The target was a type II toxin-antitoxin system RelE family toxin from Enterobacteriaceae.

Target sequence: MTYTVKFRDDALKEWLRLDKTIQQQFAKKLKKCSENPHIASAKLRGLKDCYKIKLRASGFRLVYQVIDDGNDSNLLIVFYVQIMPD

Starting nanobody, numbered sequentially along the chain: QVQLQESGGGLVQAGGSLRLSCAASGTSISDLDVGWYRQAPGKERELVASILERVILLYADSVKGRFTISRDNAKNTVYLQMNSLKPEDTAVYYCAVSEDGGLSYPSDADYWGQGTQVTVSS

Folding the sequences together gives this model.
Amino acid sequence: MTYTVKFRDDALKEWLRLDKTIQQQFAKKLKKCSENPHIASAKLRGLKDCYKIKLRASGFRLVYQVIDDGNDSNLLIVFYVQIMPD
Amino acid sequence: QVQLQESGGGLVQAGGSLRLSCAASGTSISDLDVGWYRQAPGKERELVASILERVILLYADSVKGRFTISRDNAKNTVYLQMNSLKPEDTAVYYCAVSEDGGLSYPSDADYWGQGTQVTVSS
């Protein structure tokens, strides 16, 4: 079952500030995560069902939360997209 | 040759609903990024909603929770269901498609429809 990806209120604003190349890289990774979003190695501690996607070359990080509704409303909610601090 | 034809626009009272359709010909939209933009008089064309990579839904904050983008690949058609319409939603609505560029910005679109007018009266 494939998850639908949606954005939290301010996350779209962060997305729109990204260069097109970065957006395309994240879009491909989000598509792949939407097929199997519970990736143990990417799971964040302290946040319920949140996971990270990193773009190693550019230093950007995206965090999403997985919502398993059980009524076929399965979602990935993008919480933020930010450049990682050095 | 790719062509996009919008329909479903019109005049509606505030609080009402409309459903826009965008029929595509000359290509299959099933693997393309698809979206809706709008332009009010004197303003730049702005994103309303788009579907990227078939699964990523982008909605402008001003329409989130009220509008729903969808598609029917068998009919090669993109839809915009608009509920709880407000006078501020008055604009020409444009269907857009991108073959490989995303649809976060108008410059990403490879093809545009002619537009359909939506007018929301108070």

All structures and binding changes here were computed by a model, not observed in experiments.

## Candidate 1

Pairing S104→P with Y105→G in the nanobody's CDR3 was predicted to be strongly deleterious. S104 had hydrogen-bonded to target W15 and Q23, while Y105 lay against L16 and hydrogen-bonded to Q23 and the backbone of L16 and L18. The variant had no reliable pose. Both hydroxyls were gone, and proline beside glycine may also have reshaped the loop.

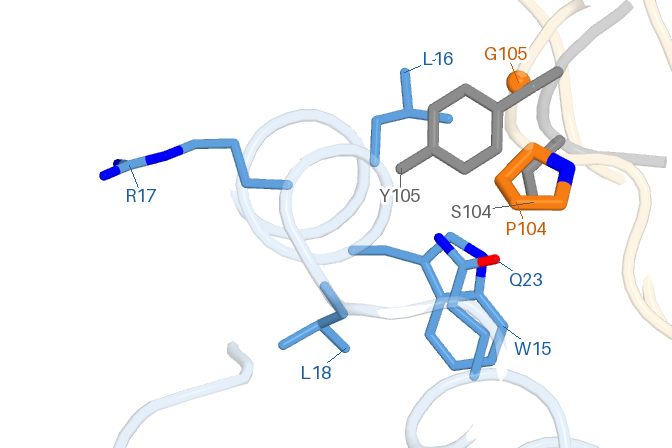
S104→P and Y105→G near target W15, L16 and Q23, with old side chains gray, new ones orange and target residues blue. Dashes in these pictures mark polar contacts in a single prediction; the text follows the consensus of the predictions, so the two can differ.

## Candidate 2

In CDR2, V55→I plus I56→V came out as strongly deleterious in the prediction. V55 had made a backbone hydrogen bond with target strand residue V5 and rested on K31, and I56 had nestled against target V5, A27 and L30. The model could not place the variant confidently, although only a methyl group had moved between neighbors.

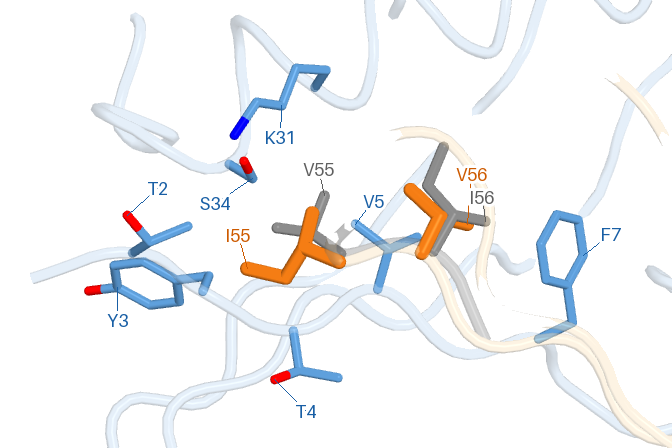
V55→I and I56→V overlaid on the earlier pose, near target V5, F7 and K31.

## Candidate 3

The model rated V55→G with S104→P strongly deleterious. No dependable complex emerged. Glycine removed the side chain that met target K31 and may have loosened the backbone pairing with V5, while proline could not supply serine's hydrogen bonds to target W15 and Q23.

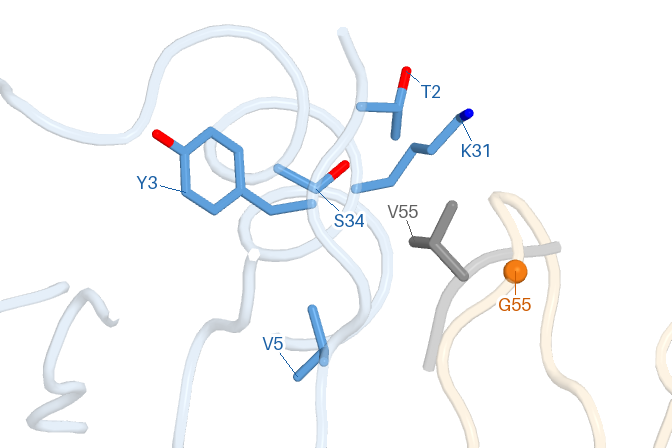
V55→G overlaid on the earlier pose, near target V5 and K31.

## Candidate 4

I56→M and Y105→V together were also predicted to be strongly deleterious, leaving the binding geometry uncertain. Flexible methionine might have fitted the nonpolar patch of target V5, A27 and L30 less well than branched isoleucine. Valine also lacked tyrosine's ring and hydroxyl, so neither swap could be singled out.

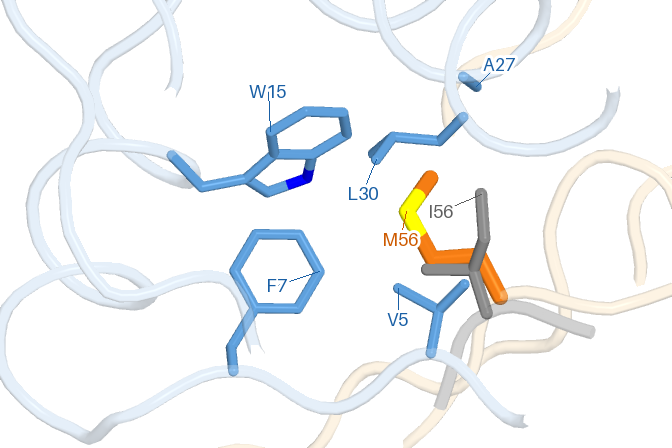
I56→M near target V5, A27 and L30.

## Candidate 5

For the CDR2 swaps E53→W and L58→P, the predicted effect was strongly deleterious. E53 had lain along target helix residues A27, K28 and K31, forming a salt bridge with K28, and L58 had covered target F7 and L12. No trustworthy pose remained. Tryptophan gave up the complementary charge, and proline could have distorted the strand.

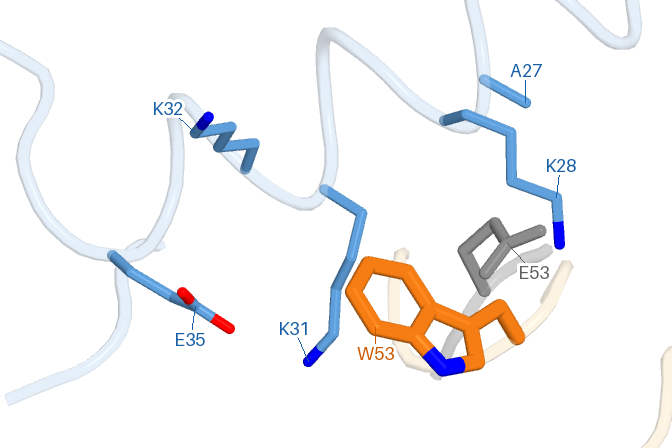
E53→W overlaid on the earlier pose, near target A27, K28 and K31.

## Candidate 6

L57→Y in CDR2 with D108→R in CDR3 was predicted to be neutral. Tyrosine kept leucine's backbone hydrogen bond to target V5 and its contact with T4, but not that with K6. Arginine lost the salt bridge to target K20 and only grazed it. Either both changes were tolerable or their effects offset each other, and the starting sequence remained the working design.

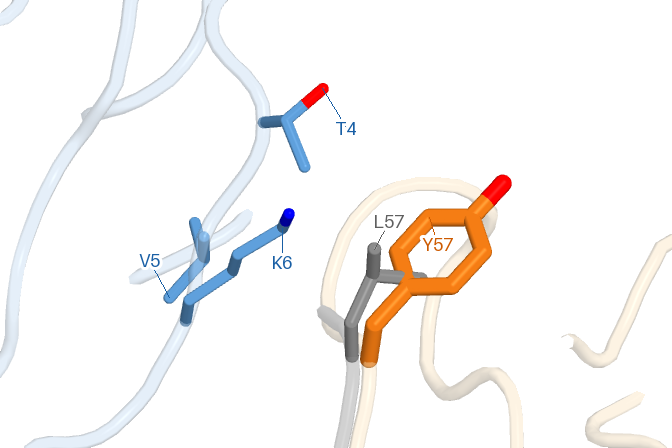
L57→Y beside target T4, V5 and K6.

## Candidate 7

A strongly deleterious prediction followed V55→L and Y59→R in CDR2. Y59 had only brushed target L12, and the variant had no credible pose to inspect. Leucine lacks valine's strand-favoring beta branch, which might have mattered for pairing with target V5, but the added arginine could equally have been responsible.

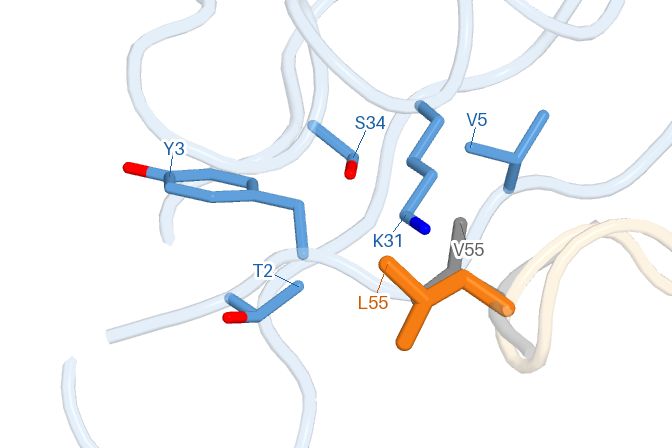
V55→L near target V5 and K31.

## Candidate 8

Combining V55→I with Y105→W was neutral in the model, so the working design stayed unchanged. Isoleucine preserved both the backbone bond to target V5 and the contact with K31. Tryptophan traded tyrosine's hydrogen bonds for packing against target L16, K20 and Q23. This tolerance of I55 suggested that candidate 2 had suffered from I56→V or from the combination.

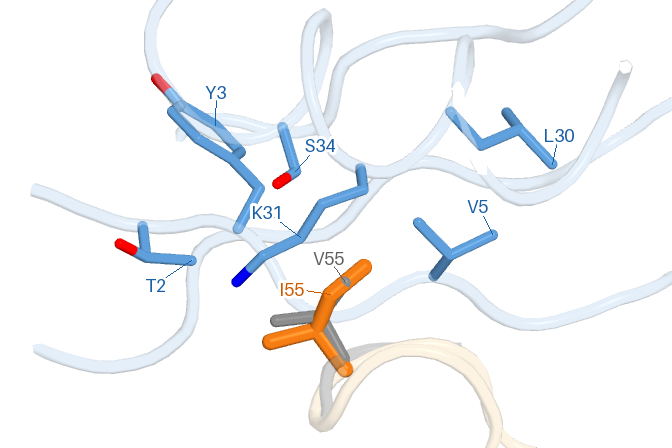
V55→I near target V5 and K31.

## Candidate 9

The CDR3 pair D100→N and Y105→I was predicted to be beneficial. Asparagine retained aspartate's backbone hydrogen bond to target Q24 while removing a negative charge. Isoleucine made no lasting target contact, giving up all of tyrosine's interactions. The contacts did not explain the gain, but Y105 appeared dispensable in this setting. Both swaps entered the working design.

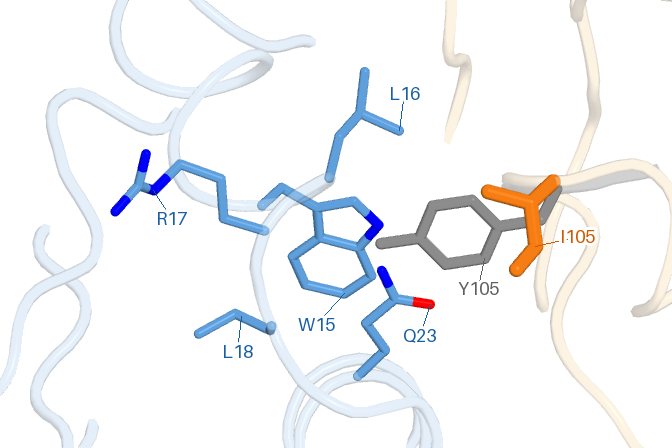
Y105→I near target L16, L18 and Q23.

## Candidate 10

L52→W in CDR2 and D108→N in CDR3 were predicted to be strongly deleterious, with no convincing pose. L52 had sat just within reach of target W15, where a much larger ring may have caused crowding. Asparagine also removed the charge that paired with target K20.

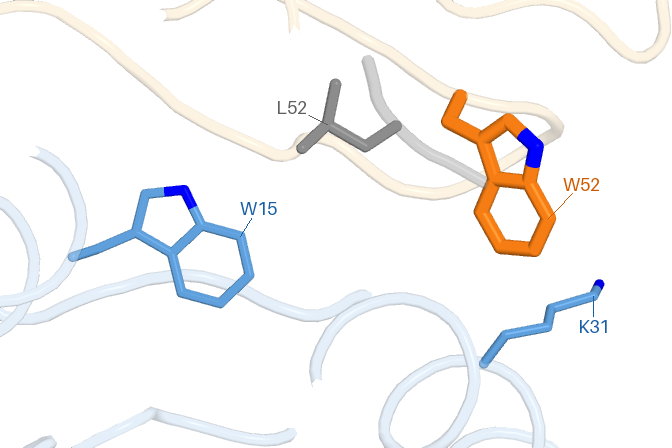
L52→W overlaid on the earlier pose, near target W15 and K31.

## Candidate 11

With G101→Y and D108→N in CDR3, the prediction was again strongly deleterious. Tyrosine pressed against target K20 and Q24, which glycine had only skimmed. N108 still touched K20 without a salt bridge, and binder E53 stopped packing against target K28. The new ring may have displaced the loop, or the lost charge may have outweighed the added contact.

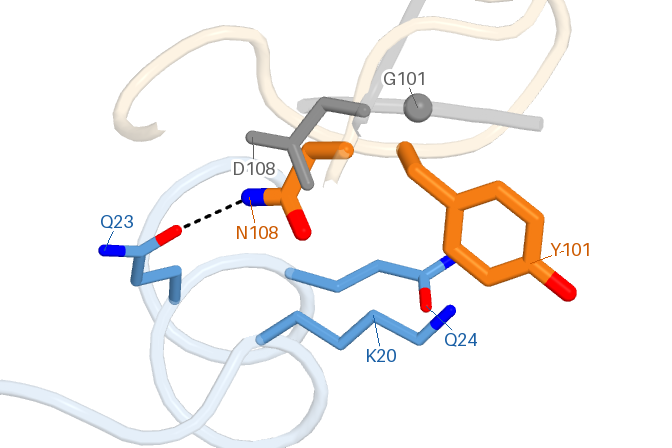
G101→Y and D108→N near target K20, Q23 and Q24.

## Candidate 12

The model judged R54→K in CDR2 with G102→V in CDR3 beneficial. R54 had placed a positive charge near target K31, whereas lysine, though also positive, made no persistent contact. V102 packed against target helix residues Q23 and Q24, where glycine had held no steady contact, and binder L52 now rested on target W15. Reduced repulsion and better packing could both have contributed, and both swaps were carried into the working design.

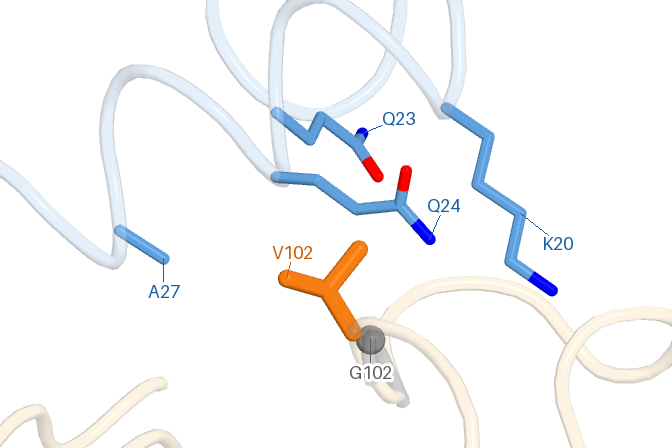
G102→V near target Q23 and Q24.

## Candidate 13

Making S104→V and D108→P in CDR3 was predicted to be strongly deleterious. In the working design, S104 hydrogen-bonded to target W15 and D108 formed a salt bridge with K20. The variant could not be placed reliably. Neither new side chain could supply those polar interactions, and proline may have constrained the loop unfavorably.

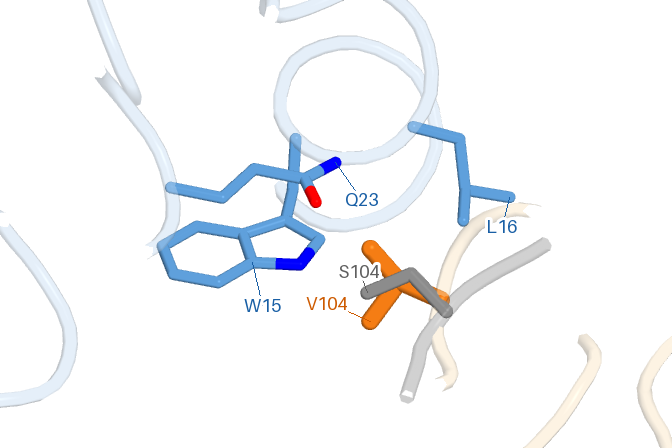
S104→V overlaid on the earlier pose, near target W15 and Q23.

## Candidate 14

G101→A with D108→E, both in CDR3, gave a strongly deleterious prediction. Alanine still grazed target Q24 but no longer K20. Glutamate touched K20 without forming the salt bridge, despite keeping the charge. Its extra length may have spoiled the geometry, or the loop may have needed glycine at 101, as candidate 11 also hinted.

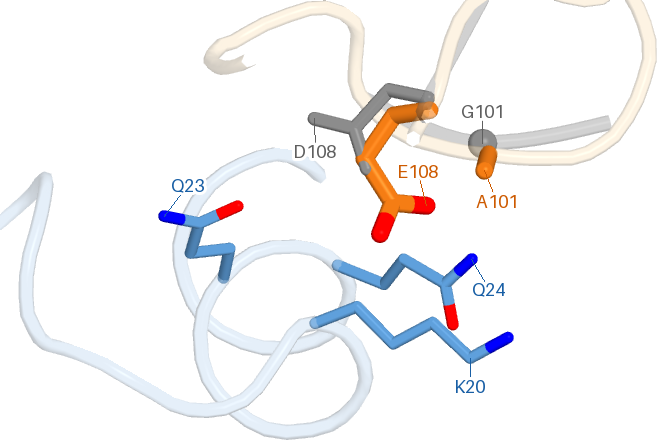
G101→A and D108→E near target K20, Q23 and Q24.

## Candidate 15

L58→V in CDR2 plus N100→G in CDR3 was computed to be strongly deleterious. The shorter valine kept target F7 but lost L12, while glycine preserved the backbone bond to target Q24. Elsewhere, binder S104 switched its hydrogen bond from target W15 to Q23, and binder L52 and D61 lost their packing on target W15 and D9, respectively. A less filled hydrophobic patch or a looser loop could have caused this shift.

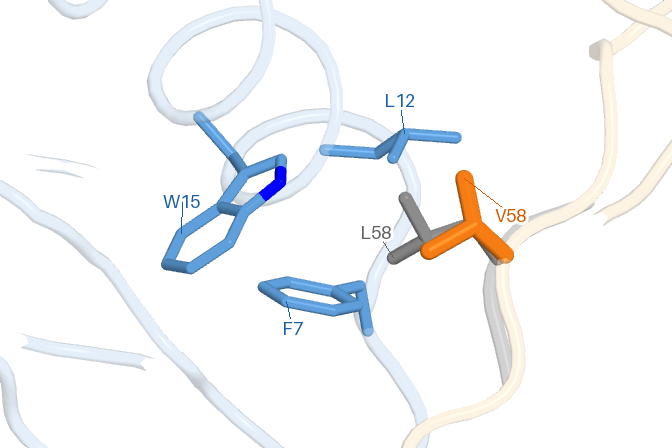
L58→V near target F7, L12 and W15.

## Candidate 16

The CDR2 swaps I56→V and L58→M were predicted to be strongly deleterious, and no secure pose was found. I56 had contacted target V5, F7, A27 and L30, with L58 against F7 and L12. Both replacements were hydrophobic, which suggested that this surface was sensitive to size and shape as well.

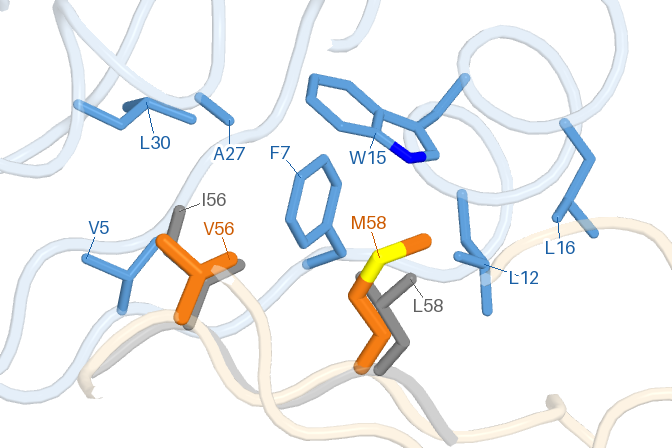
I56→V and L58→M near target V5, F7, L12, A27 and L30.

## The resulting design

Candidate 12 was the best overall, carrying R54→K, D100→N, G102→V and Y105→I. It was predicted to bind far better than the start, with moderate confidence in the modelled interface.

Final sequence: QVQLQESGGGLVQAGGSLRLSCAASGTSISDLDVGWYRQAPGKERELVASILEKVILLYADSVKGRFTISRDNAKNTVYLQMNSLKPEDTAVYYCAVSENGVLSIPSDADYWGQGTQVTVSS

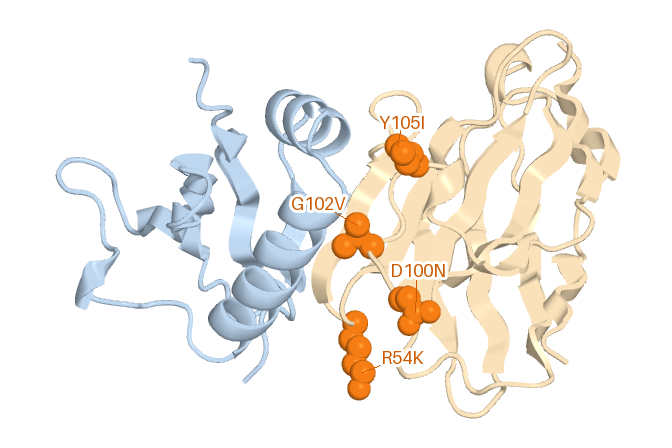
The whole final complex, with the target pale blue, the binder pale orange and side chains changed from the start as orange spheres.

The predictions favored a CDR2 strand paired with target V5 through the backbones of binder residues 55 and 57. Beta-branched valine or isoleucine suited 55, and 57 accepted leucine or tyrosine. Binder I56 and L58 covered the hydrophobic surface of target V5, F7, L12, A27 and L30, with L52 against W15. Around them, acidic binder E53 paired with target K28, and framework K64 bound target D9 and the F7 backbone.

In CDR3, the favored design had N100 bonded through its backbone to target Q24, glycine at 101, a compact hydrophobic V102 against target Q23 and Q24, and the S104 hydroxyl on target W15. Aspartate at 108 reached target K20, although an earlier neutral candidate had done without it. Position 105 needed no direct contact.

The predictions argued against prolines in these loops, tryptophan at 52 or 53, side chains at 101, and even conservative swaps at 56 or 58. Because every candidate carried two swaps, these preferences remained inferences about individual positions.